The target is primosomal replication protein N: MNQLRLAATLAERDALRYTPAGVPVVNCILQYSGEAVEAQTPRQVEFAISAMGVGQVGQRLERLPLGTLLDCEGFLARKHRNSKALVFHITGCKAFEKD

The starting antibody Fv, with each chain numbered sequentially: VH: QVQLVQSGAEVKKPGASVKVSCKASGYIPPGLVINWVRQAPGQGLEWMGWIVVDLGRTDYAQKVQGRVTMTADTSTSTAYMDLRSLRSDDTAVYYCARSYDTVYNDYPDVWGQGTTVTVSS VL: DIVMTQTPLSLSVTPGQPASISCKSSQSLTYVDGNNYLYWYLQKPGQPPQLLIYEGSYRESGVPDRFSGSGSGTDFTLKISRVEAEDVGIYYCMQNFGLPLTFGQGTKVEIK

Predicted starting complex, target first:
């Protein structure tokens, strides 16, 4: 099981690019700020994570305003074959609605 | 370990065509892309285009668009580059180089030995 | 097309001394996460190009650690900490940020 769900802000985004097969890809940075409970102790948690959207998700990420809060799901993979750095592959996302 | 083996040297007259082959052997993961790069005598490297072997999808450099056709035989993992209406300035060593169709940054990493094409009257 | 400009075009080095090659691109090659779409190749005499450095700074398997790549944006550098006889050849930078893929003019490295 390699599954991640994260509510985070779309902080930065590169231009839409395409794989050799013509598949759209958007690389971006998600920013998280929130609180978590660990060993019954509340902790402030802040981080940025590298992410990407592929295909339809990539097209959606390309169109969203920066600063949009997103409910994302996907998986983690290495940034490249010799790296311990991770990228969050977003397989689904939706903007939080404002009322 | 992947190896790329190209067809042998060719001598052609202006106006002719040449077809260079590039066979990939060893373990080949899905998404093989074959790049074609040429090098005129004493000059640098010039990318001509690529083919996604499993799909037949191509992108060509504008300079050779209209004169080049890249094809592939997925059953043999062999790519072909057909250059038509040859001119003397097409004299070069033609290399194939593999990369992969992936959502990551992909780049030529393994190169064939090169195929010398000489265009002279 | 993204233009790649190398300097110097020729470099003569005493064995055991360092060498440095600059590559400048006509536009930024850097993604938001710091990844660079910049690659270094060595073409030894009579051989096809071989990959040395991928994504600006990562050494390909089997490449000696005397080779290092650095830089970001439009400015990139390949360094050889101690040049050896086997390092002779022409060094090319290449970008895959956009199509067509483009190479620098090459830097010929010789031993004096």

All structures and binding effects described here were predicted by computation, and none was measured.

## Mutant 1

Light-chain tyrosine 58, which lay against target His80, was changed to threonine. The bottom line was that predicted binding was unaffected. Thr58 made no lasting contact, suggesting that the ring contributed little. The starting design remained the parent, the best design so far and the base for the next edit.

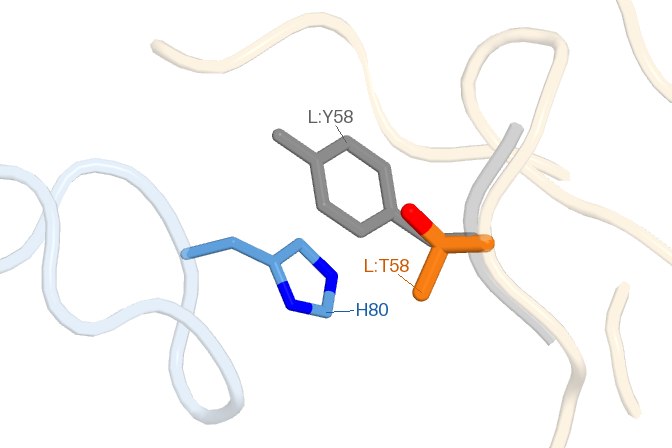
Light-chain tyrosine 58 to threonine beside target His80, with the old side chain gray, the new one orange and the target blue. Here and below, any dashes link polar atoms that lie close in one sampled model; the description keeps to bonds found in a majority of the models.

## Mutant 2

Light-chain aspartate 33, which grazed target Ile29, Ser50 and Lys79, was changed to threonine. With this edit, the antibody was predicted to grip the target better. Thr33 settled against target Ser50, and its backbone hydrogen-bonded to Lys79. A neutral, branched side chain probably fitted this spot better than a carboxylate. This mutant became the parent.

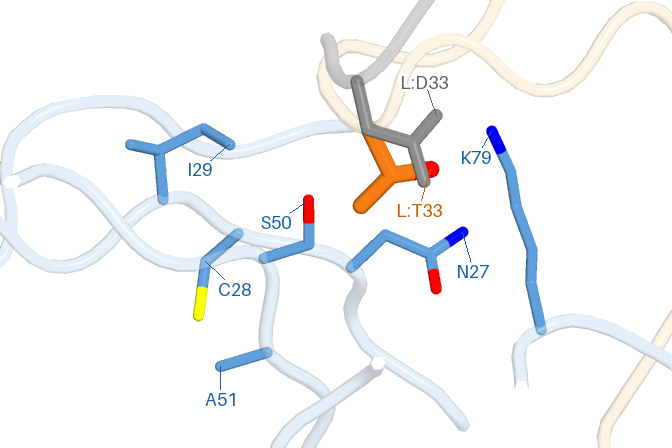
Light-chain aspartate 33 to threonine near target Ile29, Ser50 and Lys79.

## Mutant 3

Light-chain tyrosine 31, resting on target Asp14 and Arg17, was changed to arginine. Judged against the parent, the modelled hold was neither firmer nor looser. Arg31 touched the same residues, and attraction to the aspartate may have offset repulsion from the target arginine. Tyr31 stayed.

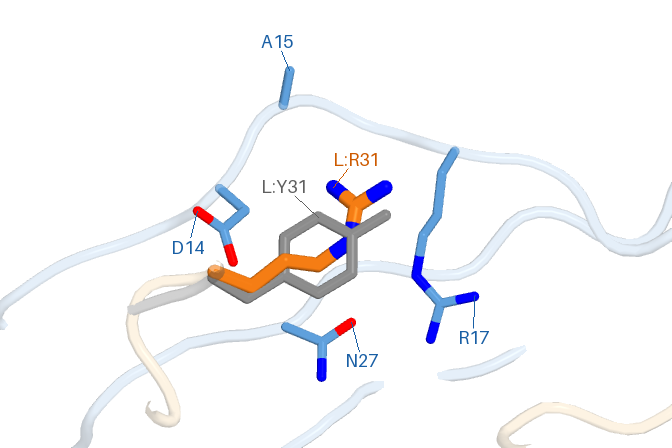
Light-chain tyrosine 31 to arginine near target Asp14 and Arg17.

## Mutant 4

Heavy-chain arginine 57 to leucine was paired with light-chain glutamate 55 to isoleucine. Arg57 had hydrogen-bonded to the backbone of target Pro20 and touched Ala21, while Glu55 brushed target His80. The computed result read as a probable loss in affinity. Leu57 still touched Ala21 but could not form the hydrogen bond, and Ile55 leaned on His80. The missing bond was a plausible cause, although the pairing obscured each edit's share. Neither was kept.

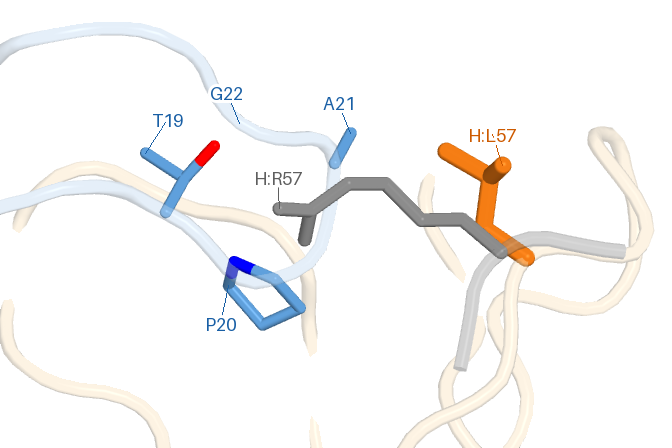
Heavy-chain arginine 57 to leucine near target Pro20 and Ala21.

## Mutant 5

Two heavy-chain edits came together: aspartate 59 to glycine and aspartate 101 to leucine. Asp59 had skimmed target Pro20. Asp101 had touched target Pro20 and Ala21 and hydrogen-bonded to Thr19 and the Ala21 backbone. The bottom line was far poorer predicted binding. The complex could not be modelled reliably, so any explanation was tentative: leucine lacks the polar atoms for those bonds, and glycine can loosen a backbone. Both edits were dropped.

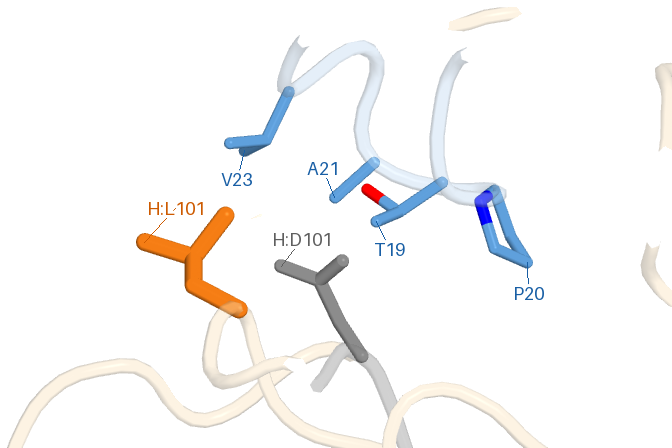
Heavy-chain aspartate 101 to leucine near target Thr19, Pro20 and Ala21.

## Mutant 6

Heavy-chain valine 52 to threonine accompanied heavy-chain tyrosine 104 to arginine. Val52 had touched target Pro20, while Tyr104 lay on target Met52 and hydrogen-bonded to His89. With these edits, the predicted grip was worse. Thr52 touched target Pro20 and Ala21, and Arg104 turned to the backbone of target Lys79. Heavy-chain Val103 and Asn105 lost hydrogen bonds to target Arg17, which gained a salt bridge with heavy-chain Asp106. This loop rearrangement may have been costly, but neither edit was tested alone. The parent stood.

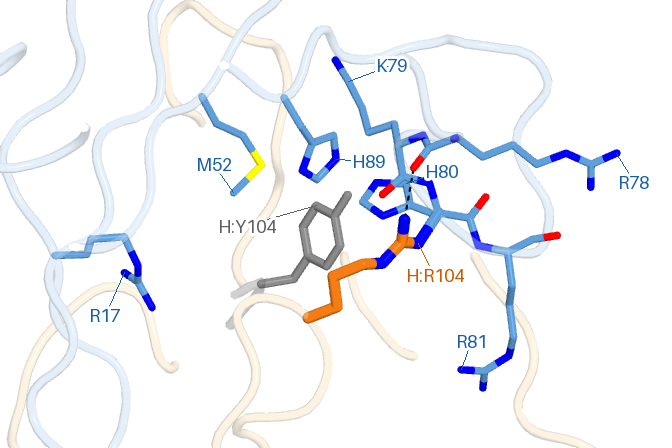
Heavy-chain tyrosine 104 to arginine near target Met52, Lys79 and His89.

## Mutant 7

Light-chain valine 32 was changed to asparagine. The valine had nestled against target Asp14, Cys28 and Ile29, its backbone hydrogen-bonded to Asp14. Against the parent, the modelled hold was looser. Asn32 kept that bond and added one to the backbone of target Arg13, but gave up the packing. Nonpolar contact seemed worth more here than an extra hydrogen bond. Val32 stayed.

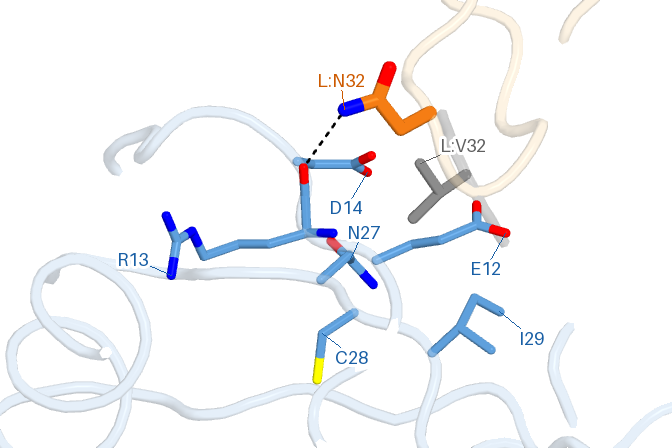
Light-chain valine 32 to asparagine near target Arg13, Asp14, Cys28 and Ile29.

## Mutant 8

Heavy-chain aspartate 59 to tyrosine was combined with light-chain tyrosine 54 to leucine. Asp59 had grazed target Pro20, and Tyr54, a framework residue, had hydrogen-bonded to target Asn82. The prediction read as a probable loss in affinity. Tyr59 found no stable partner, and Leu54 only brushed target His80 and Asn82. Losing the Tyr54 hydroxyl could explain this, though the heavy-chain edit may have contributed. Neither was kept.

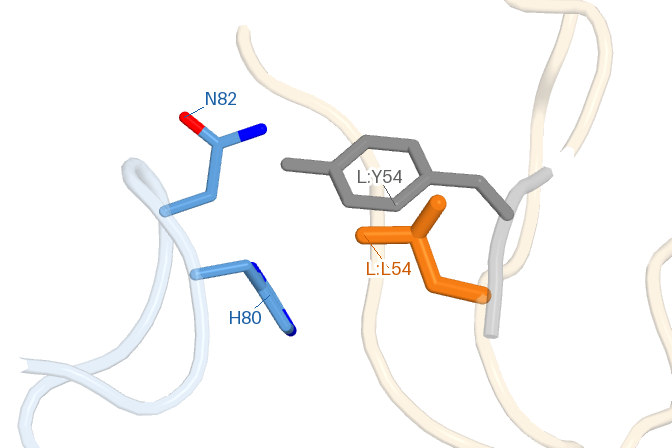
Light-chain tyrosine 54 to leucine near target His80 and Asn82.

## Mutant 9

Light-chain asparagine 35, lying against target Lys79, was changed to aspartate. The bottom line was no real change in predicted binding. Asp35 kept the contact and added a salt bridge to the lysine, perhaps only repaying the cost of stripping water from the charges. Asn35 stayed.

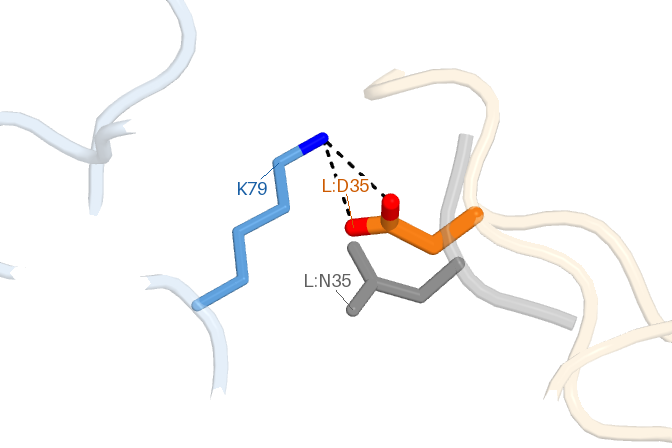
Light-chain asparagine 35 to aspartate beside target Lys79.

## Mutant 10

Heavy-chain aspartate 101, hydrogen-bonded to target Thr19 and the Ala21 backbone, was changed to valine. With this edit, the antibody was predicted to grip far worse. No dependable complex emerged. Valine, like leucine in mutant 5, has no side-chain hydrogen bonding, so the parent's binding arrangement probably relied on those bonds. The edit was dropped.

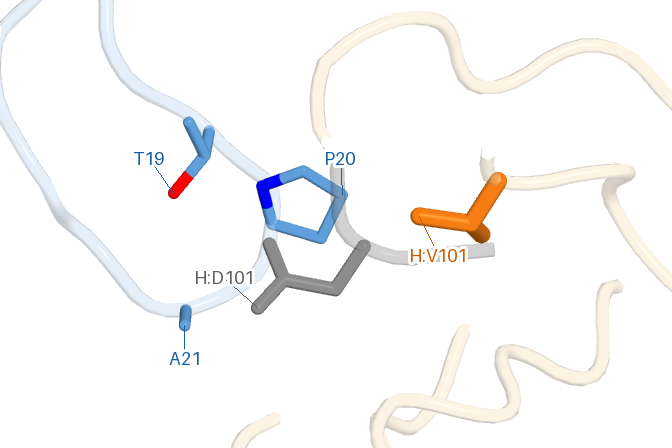
Heavy-chain aspartate 101 to valine, laid onto the parent's pose near target Thr19, Pro20 and Ala21.

## Mutant 11

Heavy-chain arginine 57, which touched target Ala21 and bonded to the Pro20 backbone, was changed to glutamine. Judged against the parent, the predicted hold was far looser. The structure was too uncertain to show new contacts. Arginine's reach to that backbone may be hard to replace, but the contacts did not explain why glutamine fared worse than the leucine-containing mutant 4. Arg57 stayed.

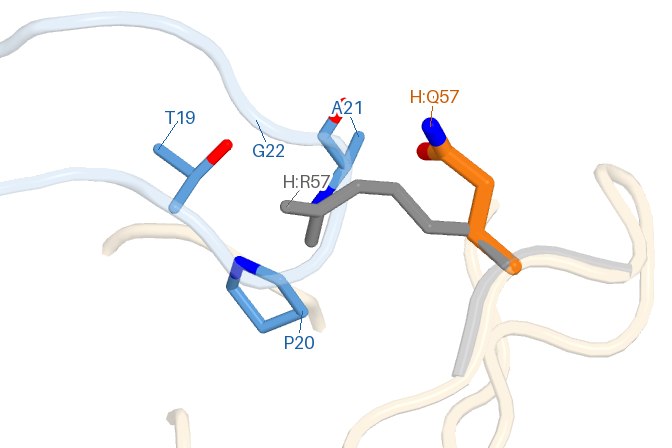
Heavy-chain arginine 57 to glutamine, laid onto the parent's pose near target Pro20 and Ala21.

## Mutant 12

Heavy-chain valine 103 was changed to asparagine. The valine had rested on target Met52 and Val54, its backbone hydrogen-bonded to Arg17. The computed result read as a probable gain in affinity. The antibody shifted, and Asn103 hydrogen-bonded to target His89 and the backbones of Arg78 and Lys79. Heavy-chain Tyr104 took over the backbone bond to target Arg17, while heavy-chain Asp101 lost its bonds to target Thr19 and Ala21. The amide apparently supplied an alternative polar anchor. This mutant became the parent.

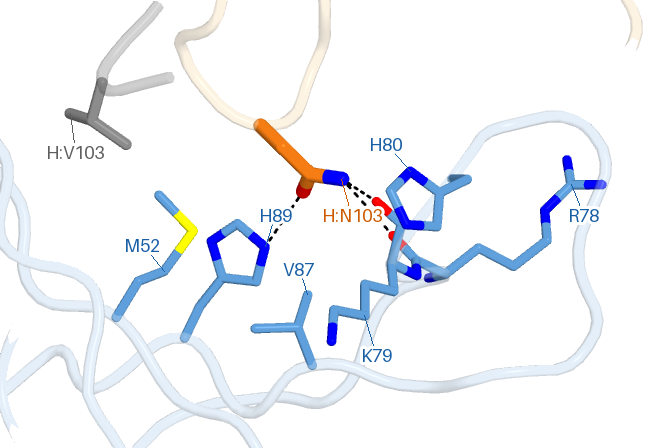
Heavy-chain valine 103 to asparagine near target Arg78, Lys79 and His89, with the old antibody laid onto the new pose.

## Mutant 13

Heavy-chain threonine 102 to aspartate came with heavy-chain aspartate 106 to phenylalanine. Thr102 had scarcely reached target His89, and Asp106 had touched target Pro20. The bottom line was improved predicted binding. Asp102 met target His80 and Arg81 and hydrogen-bonded to the Arg81 backbone, while Phe106 covered target Thr19 and Pro20. An acid near a basic loop and a ring against proline could each have helped. Both were carried into the new parent.

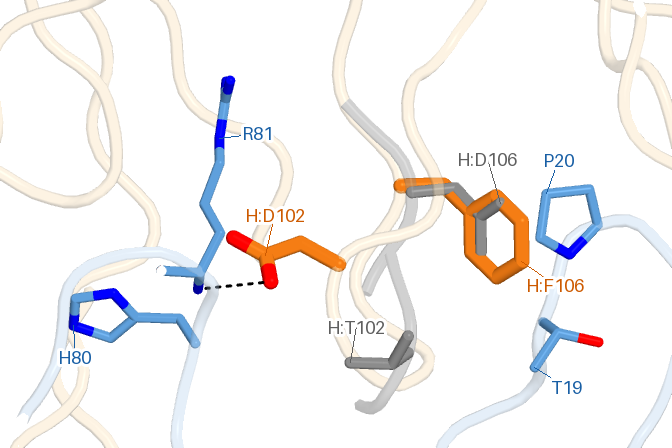
Heavy-chain threonine 102 to aspartate and aspartate 106 to phenylalanine, with target Thr19, Pro20, His80 and Arg81.

## Mutant 14

Light-chain asparagine 96, which had no persistent target contact, was changed to serine. With this edit, the predicted grip was about the same. Ser96 also found no partner, which probably explained the indifference. Asn96 stayed.

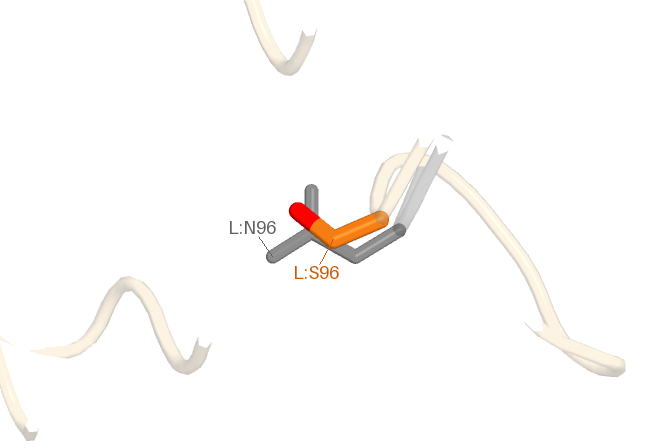
Light-chain asparagine 96 to serine, with no target residue close enough to draw.

## Mutant 15

Two light-chain edits came together: glutamate 55 to serine and tyrosine 58 to threonine. Both old residues had touched target His80, with Tyr58 also hydrogen-bonding to it. Against the parent, the modelled hold was neither firmer nor looser. The smaller side chains only grazed His80, while heavy-chain Asp109 gained a salt bridge to target Arg81. The lost contacts were probably minor or compensated. Neither edit was kept.

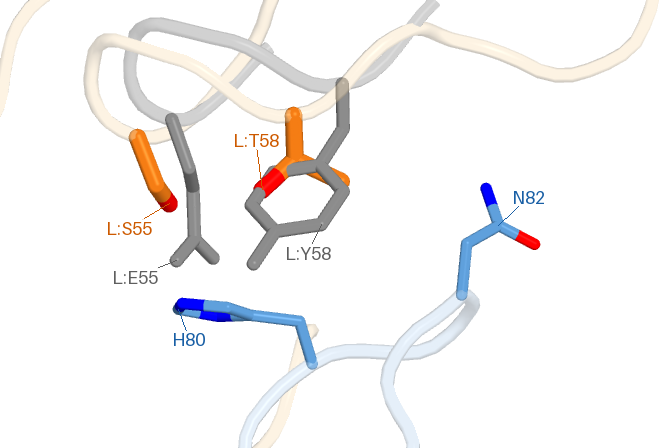
Light-chain glutamate 55 to serine and tyrosine 58 to threonine near target His80 and Asn82.

## Mutant 16

Light-chain tyrosine 37, in faint contact with target Arg17 and Asn27, was changed to phenylalanine. The prediction read as probably no real difference in affinity. Phe37 held no lasting contact, suggesting that the hydroxyl had added little. The parent stood.

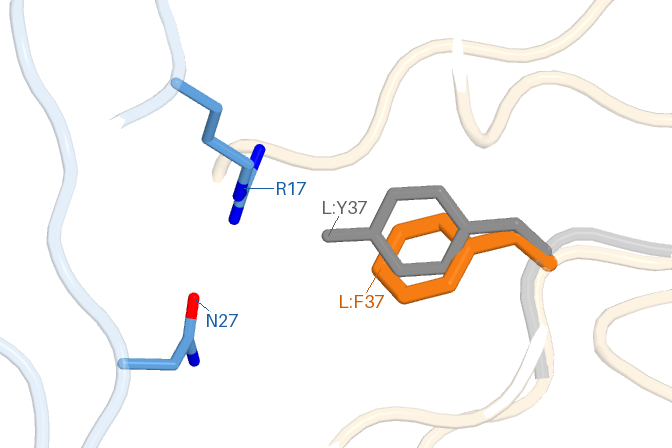
Light-chain tyrosine 37 to phenylalanine near target Arg17 and Asn27.

## What the predictions favored

The best design was mutant 13, predicted to bind far better than the start: VH: QVQLVQSGAEVKKPGASVKVSCKASGYIPPGLVINWVRQAPGQGLEWMGWIVVDLGRTDYAQKVQGRVTMTADTSTSTAYMDLRSLRSDDTAVYYCARSYDDNYNFYPDVWGQGTTVTVSS VL: DIVMTQTPLSLSVTPGQPASISCKSSQSLTYVTGNNYLYWYLQKPGQPPQLLIYEGSYRESGVPDRFSGSGSGTDFTLKISRVEAEDVGIYYCMQNFGLPLTFGQGTKVEIK

It carried light-chain Thr33 and heavy-chain Asp102, Asn103 and Phe106.

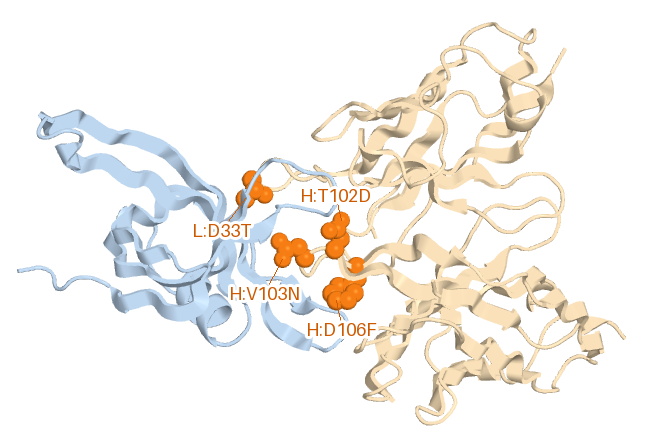
The final complex, with the target pale blue, the antibody pale orange and the side chains that differ from the start as orange spheres.

Around target Pro20 and Ala21, the predictions favored a nonpolar cradle of heavy-chain Val33, Trp50, Val52, Leu55 and Phe106, with Arg57 donating a hydrogen bond to the target backbone. Along the target's strands, the best design placed aromatic heavy-chain Tyr104 over Met52 and Val54, and compact, branched light-chain Val32 and Thr33 against Ile29 and Ser50, respectively.

Target His89 and the basic stretch from Arg78 to Asn82 favored polar partners: an amide at heavy-chain 103, supported by heavy-chain Asp102 and light-chain Tyr54 and Glu60. Light-chain positions 31, 35, 37, 58 and 96 tolerated the edits tried, as did 55 with serine, without predicted gain.

The predictions argued against replacing heavy-chain Arg57, putting a polar amide at light-chain 32, or making heavy-chain Asp101 nonpolar while it still anchored its loop. Replacing heavy-chain Tyr104 or light-chain Tyr54 also looked risky, although that evidence came only from paired edits.